# Design review: a nanobody against PurS

The target was the phosphoribosylformylglycinamidine synthase subunit PurS from Microbacteriaceae.

Target sequence: MPTIVVQVMPKEELLDPQGKAVAGALARLGKSHFGDVRVGKRFEITTDREVSAELMEEVTGIADELLANGVIEDVISISVQGVELTDLEDDDESSIPLDTNEIPLTLPEGD

Starting nanobody, numbered sequentially along the chain like the target: DVQLQASGGGSVQAGGSLRLSCVASQNSFRFMDMGWYRQVPGSQRERVALIKNGRTDYAGSVEGRFTISRDNAKNSIYLQMNNLKPEDSAVYYCRARQLDNYWGQGTQVTVSS

Predicted structure:
């Protein structure tokens, strides 16, 4: 069963009391070489559905409506656990066009 | 399926500026890695600019002249192209990467001497 990961952080401009408390505790332990600490939420959502662009759009709606309070928080990322998505940079060097008619036949030359 | 629509191309004299736009159909766009590519007829498509995890990267030939940016509220990325040169003439494509590769239809940029 695929797992979709949603990460939510407090808006950068807002106070994060939990992060401030952790940074203060670090300073009291003599670890002042660590600066700011920010604390967020990680959601791990399991599904019996096959992962698709449609599913990712549905999860985006869930994240925006249920997982983050849009006044004080931002959804930072949505990803699939254990599946490494293709890197844009790496794909350019190794990509081979499949038989598709939706774009011009030639793709950027890999380095 | 994610659909991308590129626009903002046109004709400009060397030294001029253009701003390209690419609009995505889905709100999940804001979590995708994005880029701009260009192609001259008879050549392979080349990478121009990437935006990935808040990080940007540029081809050496455009560094300092082109700027990629993202507006998640409008599901859009942009390519600001300054100090354009005749060798920048091409069809420009936007690309999104998430589960798969998604390409826009392209927009023509023509820079005359």
């Amino acid at each position: 069963m695929p797992t979709i990961v949603v990460q939510v952080m407090p808006k950068e401009e807002l106070l994060d009391p939990q992060g401030k408390a952790v940074a203060g505790a670090l300073a009291r332990l003599g670890k002042s070489h660590f600066g700011d600490v920010r604390v967020g939420k990680r959601f791990e959502i399991t599904t019996d559905r096959e992962v698709s662009a449609e599913l990712m759009e549905e999860v985006t709606g869930i994240a925006d409506e249920l997982l983050a309070n849009g006044v004080i928080e931002d959804v930072i990322s949505i990803s699939v656990q254990g599946v490494e998505l293709t890197d844009l940079e790496d794909d350019d060097e190794s990509s081979i066009p499949l038989d598709t008619n939706e774009i011009p036949l030639t793709l950027p030359e890999g380095d | 399926d994610v659909q991308l629509q590129a626009s903002g191309g046109g004709s400009v004299q060397a030294g001029g500026s253009l701003r390209l736009s690419c609009v995505a159909s889905q709100n999940s766009f804001r979590f995708m890695d994005m880029g701009w590519y260009r192609q001259v007829p008879g050549s392979q498509r080349e990478r121009v600019a990437l935006i990935k995890n808040g990080r940007t990267d540029y081809a050496g030939s455009v560094e300092g002249r082109f700027t990629i940016s993202r507006d998640n509220a409008k599901n859009s990325i942009y390519l600001q192209m300054n100090n354009l040169k005749p060798e920048d003439s091409a069809v420009y494509y936007c690309r999104a990467r998430q589960l798969d590769n998604y390409w826009g239809q392209g927009t023509q940029v023509t820079v005359s001497s």

Every structure and binding outcome here came from a prediction model, and none was measured in an experiment.

## CDR1 along the target's helix and strand

The first mutant combined the binder swaps Q26F and R55F. Q26, in CDR1, rested against the target's helical E57, while R55, in CDR2, only grazed target E89. The mutant ranked worse than the starting design. It could not be placed reliably on the target, so neither swap could be singled out.

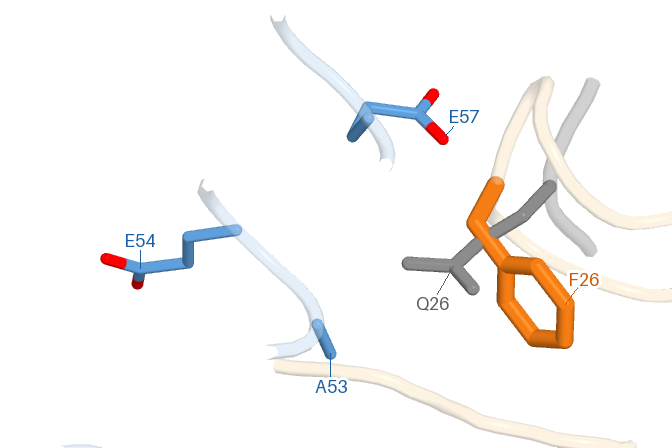
Q26F near target A53, E54 and E57, with the old side chain in gray, the new one in orange and target residues in blue. Dashes in these pictures mark polar contacts in a single prediction; the description keeps to bonds found in a majority of the models.

F31A came next, with Q98E in CDR3. F31 lay across the target strand from V75 to I78, and Q98 leaned on target M56. This pair was computed to be unfavorable, and its position on the target was uncertain. Alanine may have left a largely hydrophobic patch uncovered, and glutamate may have suited this acidic target poorly.

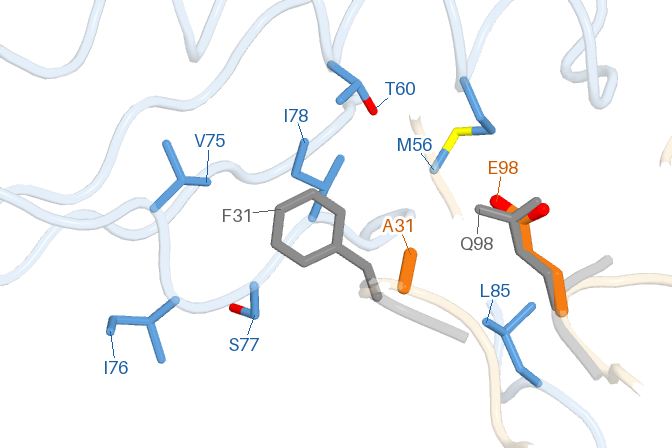
F31A and Q98E, laid onto the earlier design's pose, with target M56, V75 to I78 and L85.

R30A and Q98L replaced the arginine that formed a salt bridge with target D64 and the glutamine beside target M56. The result ranked worse. No dependable complex emerged, and either swap could have been responsible.

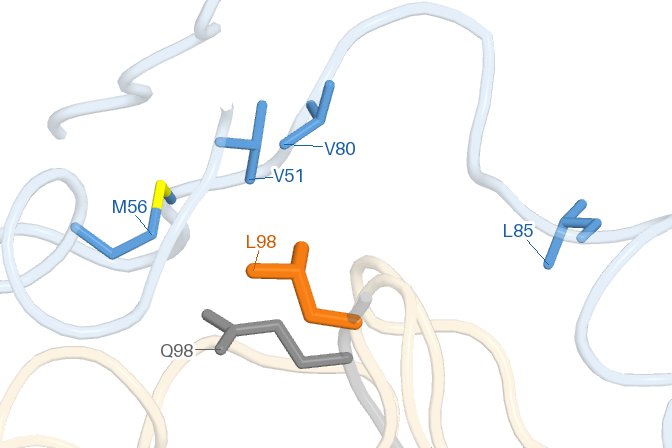
Q98L among target V51, M56, V80 and L85.

R30H changed only the binder's partner for target D64. It was computed to be unfavorable, again without a trustworthy placement. Histidine is shorter than arginine and mostly uncharged at neutral pH, so it probably could not sustain the salt bridge.

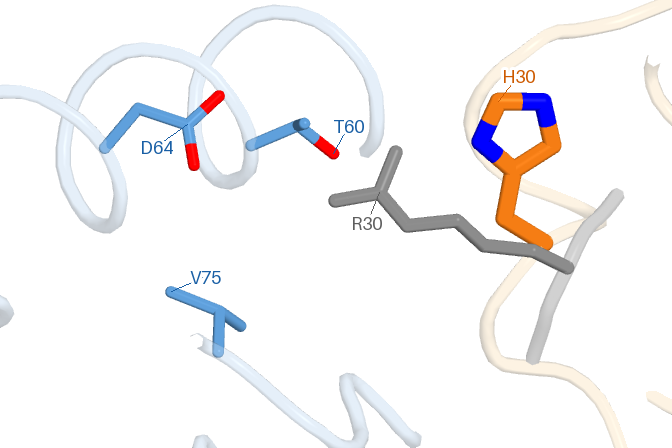
R30H beside target T60, D64 and V75.

R30M put a long, neutral side chain in place of the same salt-bridging arginine. This mutant also ranked worse and left the binding mode unresolved. Length alone was apparently insufficient, which pointed to a need for positive charge opposite target D64.

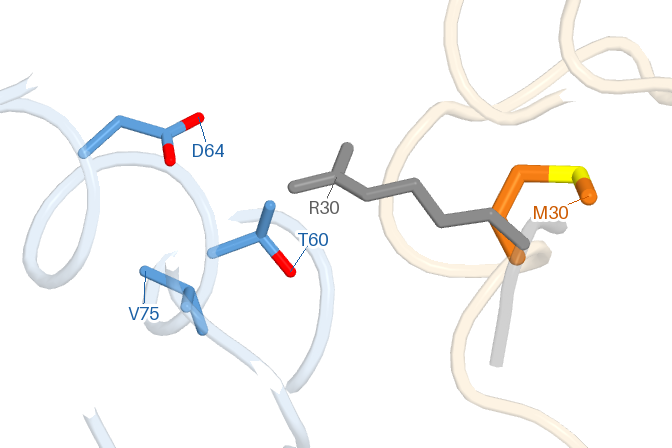
R30M with target T60, D64 and V75.

## The binder surface facing target L88

M34V in CDR1 was paired with R97A in CDR3. M34 made only marginal contact with target L88. R97 lay against target T86 and L88, hydrogen-bonded to the backbone of target D87 and formed a salt bridge with target D91. The mutant ranked better and became the running best, carrying both swaps forward.

A97 kept the contact with target T86 and L88 but lost the polar bonds, and V34 remained peripheral. The binder settled differently, and its Q98 gained a backbone-to-backbone hydrogen bond with target T86. Smaller side chains may have let CDR3 fit the target loop more closely, though the credit could not be divided between the swaps.

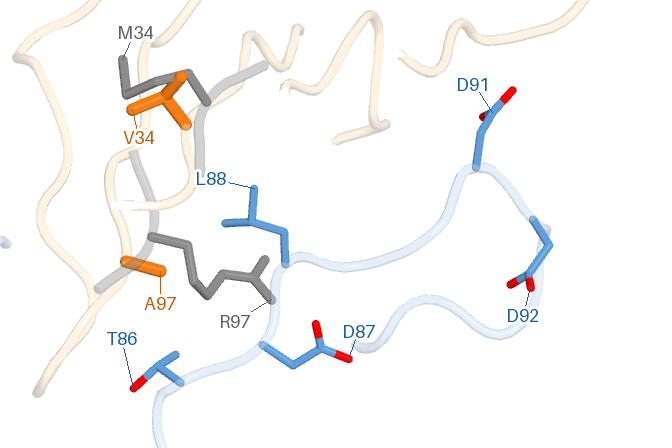
R97A and M34V near target T86, D87, L88, D91 and D92.

## CDR1 beside target M56 and E57

S28G removed the side chain of a binder serine whose backbone hydrogen-bonded to target E57. Against the running best, it was computed to be unfavorable. That bond survived, and after some repositioning the backbone of binder L99 gained one to target T86. The contacts did not explain the decline, although glycine may have loosened CDR1.

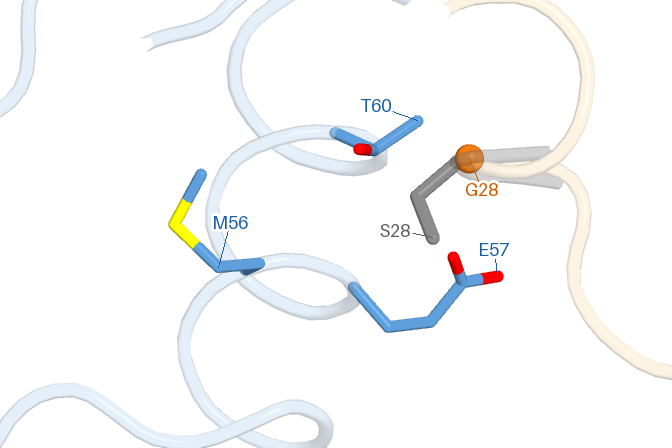
S28G next to target M56, E57 and T60.

S28W placed a large aromatic ring on the same backbone, the one bonded to target E57. It was computed to be favorable and joined the running best. W28 preserved the bond and added contact with target A53 and M56, probably covering nonpolar helix surface that serine could not reach. CDR3 moved too: binder Q98 gained a hydrogen bond to the backbone of target I78, and binder L99 traded target V51 and S52 for V80 and V83.

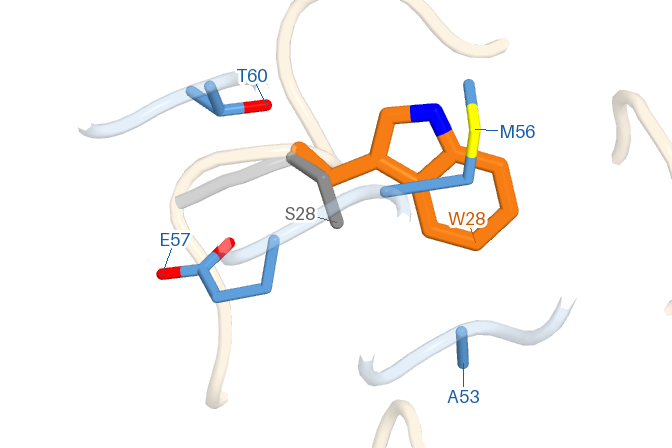
S28W with target A53, M56, E57 and T60.

W28I and R30L then replaced both the ring over target A53 and M56 and the arginine paired with target D64. The mutant ranked far worse, with no credible docking. Losing R30 had been costly on its own, so this said little about isoleucine at position 28.

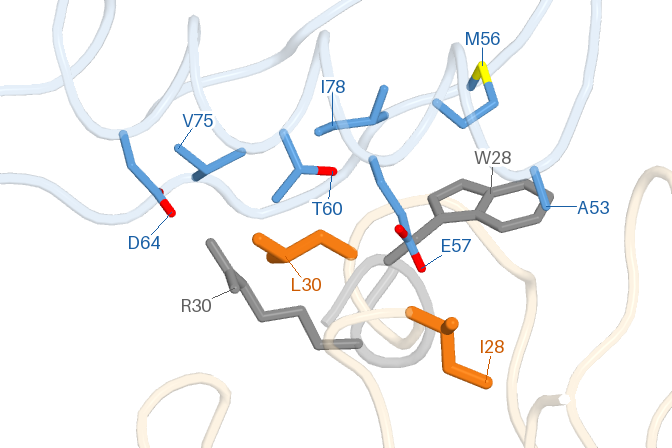
R30L and W28I near target A53, M56, E57, T60 and D64.

## The target strand and the loop beyond it

Q98M was tried with N101Y, both in CDR3. Q98 hydrogen-bonded to target T86 and the backbone of target I78, whereas binder N101 just brushed T86. The combination ranked worse.

M98 met target M56 and L85 and kept the backbone pairing with T86, but lost the bond to I78. Y101 lay against target T86, L88 and D91. In the rearranged complex, binder Y37 and R95 lost their hydrogen bonds to the backbone of target L88. Binder D33 gained one there but came close to the similarly charged target D87. The added packing apparently did not repay these disruptions.

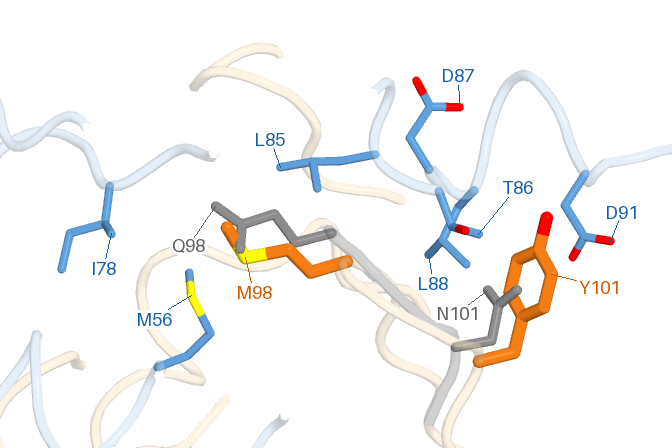
Q98M and N101Y with target M56, I78, L85, T86, L88 and D91.

F31I and R95I altered the ring on target V75 to I78 and the CDR3 arginine that touched target L88 and bonded to its backbone. Together they were computed to be strongly unfavorable, and no reliable complex was found. Isoleucine offers neither a flat ring nor a side-chain hydrogen bond donor, and either loss might have mattered.

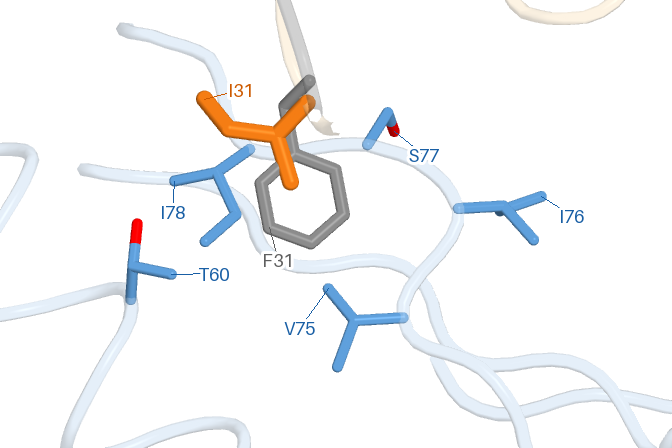
F31I beside target T60 and V75 to I78.

F31H changed that strand-covering ring again, this time with K52N in CDR2, where lysine formed a salt bridge with target D87. This mutant ranked far worse and could not be positioned with confidence. A more polar ring and a lost charge pair were both plausible causes.

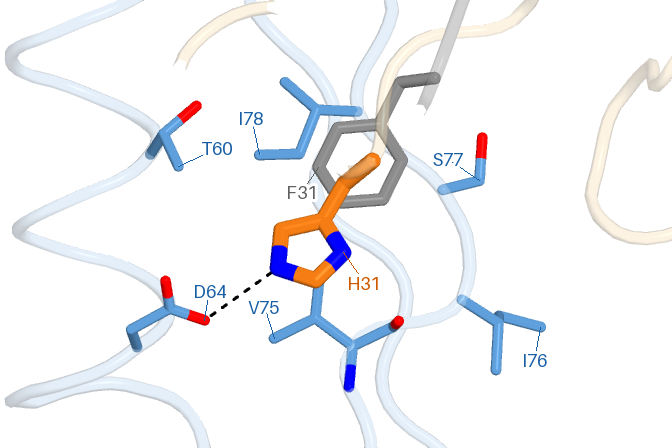
F31H near target T60, D64 and V75 to I78.

Q98F alone replaced the glutamine bonded to target I78 and T86. It was computed to be unfavorable. F98 kept the backbone bonds to target T86 and reached target V51, M56, V80 and L85. However, the bond to target I78 disappeared, and as the binder moved, its L99 lost target M56, V80 and V83. The ring seemed to take over surface that its neighbor already covered, at the price of a hydrogen bond.

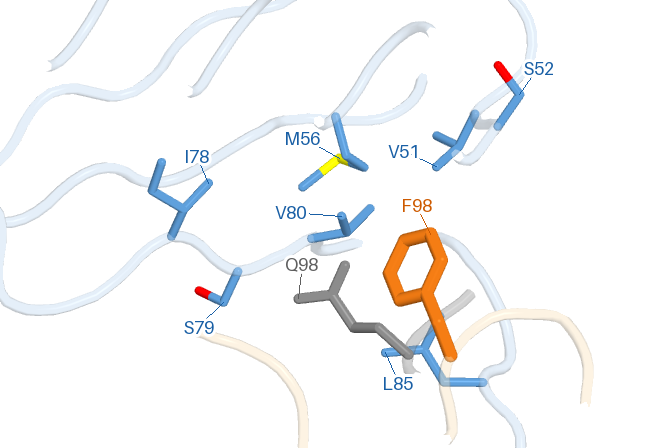
Q98F among target V51, M56, I78, V80 and L85.

## The end of CDR1 near target L88

D33N was combined with V34M, a return to the starting methionine. Binder D33 sat against target L88, which V34 scarcely reached. The pair ranked far worse. Both new residues made much the same contacts, but the binder shifted: its R95 lost the bond to the backbone of target L88, and its L99 left target V80 and V83 for V51. The cost therefore looked indirect and could not be assigned to one swap.

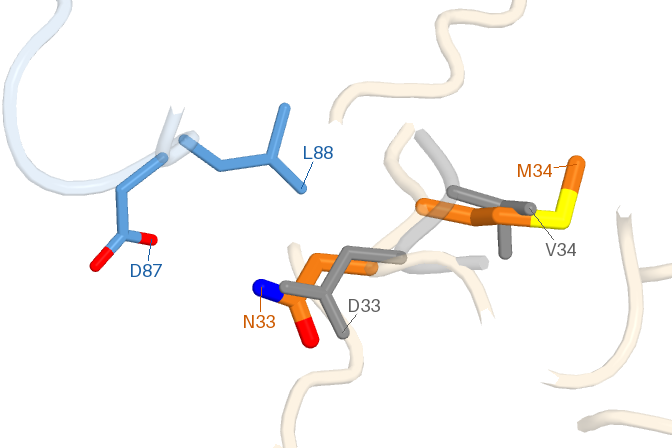
D33N and V34M beside target D87 and L88.

V34F enlarged only the valine at the fringe of target L88. The effect was computed to be strongly unfavorable. F34 still hardly met the target, yet the complex rearranged. Binder Y37 and Q98 lost their bonds to the backbones of target L88 and I78, and binder L99 left M56 for V51. New polar contacts from binder R47 and R55 to target L88 and E89 did not compensate. Position 34 usually points into a nanobody's core, so extra bulk there may have distorted the binding loops.

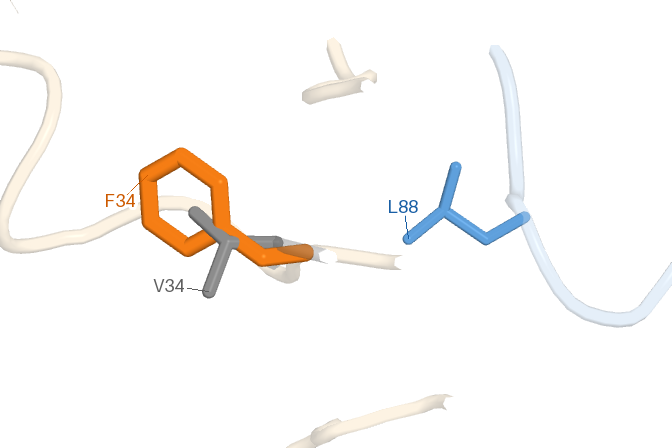
V34F with target L88.

## The target helix and neighboring loops

W28M and R30E replaced the ring on target A53 and M56 and reversed the charge facing target D64. The mutant ranked far worse, and its placement was uncertain. Repulsion between binder E30 and target D64 was a likely contributor, while the effect of M28 remained unknown.

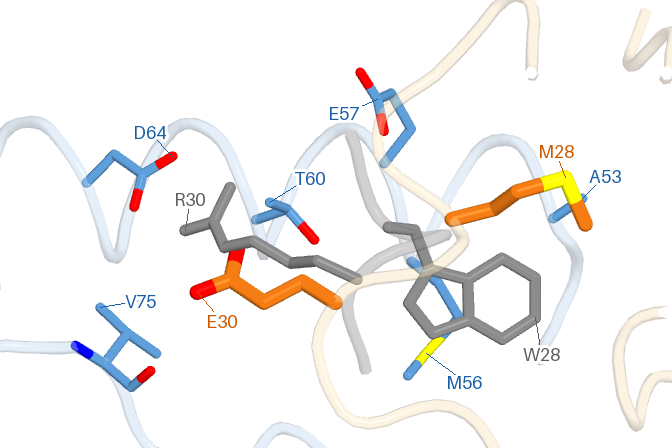
W28M and R30E, laid onto the earlier design's pose, with target A53, M56, E57 and D64.

Q26H was paired with D100W in CDR3. Q26 rested on target E57, and D100 had only a glancing contact with target T86. This mutant ranked better, and both swaps entered the running best. H26 touched target A53 as well as E57, while W100 lay against target V51, S52 and P104. Covering more surface and removing a negative charge near an acidic target could both have helped, but neither swap was tried alone.

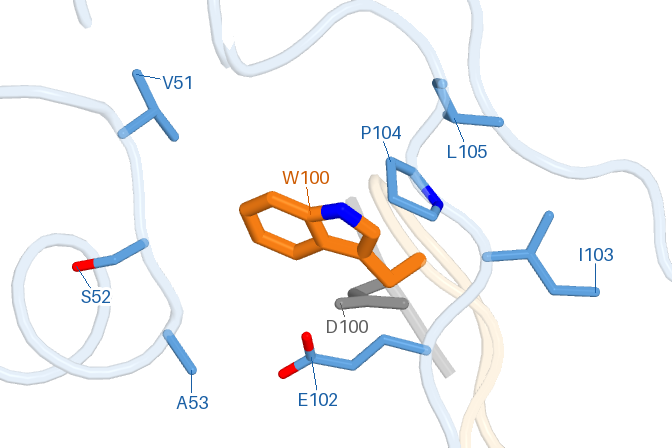
D100W near target V51, S52, A53 and P104.

N101T changed a binder asparagine that lightly touched target T86, D91 and E102. It ranked about the same, and the running best was retained. The threonine stayed at the margin, near target T86, N101 and E102. Binder H26 gained a hydrogen bond to target E54 while binder Y37 lost its bond to the backbone of target L88, changes that may have offset each other.

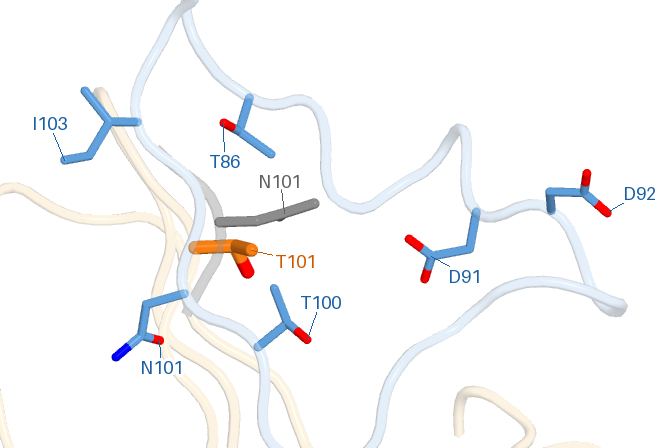
Binder N101T near target T86, D91, D92 and N101.

## The resulting design

The best design carried Q26H, S28W, M34V, R97A and D100W. It ranked far better than the start, and its interface was predicted with moderate confidence.

Final sequence: DVQLQASGGGSVQAGGSLRLSCVASHNWFRFMDVGWYRQVPGSQRERVALIKNGRTDYAGSVEGRFTISRDNAKNSIYLQMNNLKPEDSAVYYCRAAQLWNYWGQGTQVTVSS

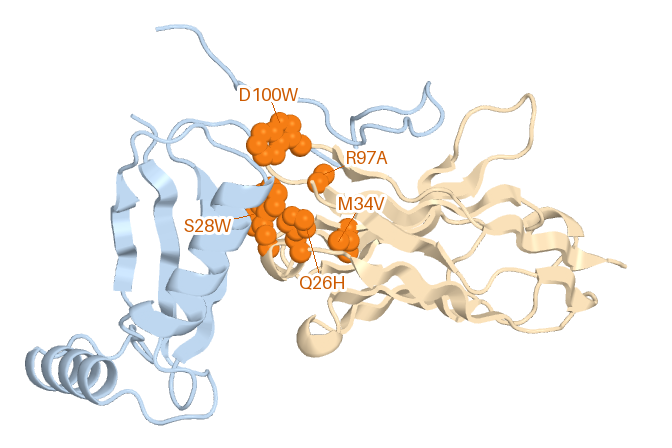
The whole final complex, with the target pale blue, the binder pale orange and the side chains that differ from the start as orange spheres.

## What this target wants from a binder

Along the target helix, the predictions favored a positive, long side chain at binder position 30 opposite D64, and a tryptophan at 28 over A53 and M56. Every mutant lacking R30 ranked worse. F31 covered the target strand from V75 to I78 and appeared worth keeping, although it was only ever replaced alongside other swaps.

In CDR3, the predictions favored a polar Q98 bonded to the target backbone at I78 and T86, with a hydrophobic L99 on target M56, V80 and V83. Small side chains at 34 and 97 were favorable as a pair, as were the rings of H26 and W100. Binder D33, Y37, L50 and R95 surrounded target L88, while binder K52 and R95 supplied positive charge for target D87 and D91.

The predictions argued against a neutral or acidic residue at 30, glycine at 28, bulk at 34 and a large hydrophobe at 98. Extra contacts were no guarantee of a better ranking, particularly when they displaced hydrogen bonds to the target's backbone.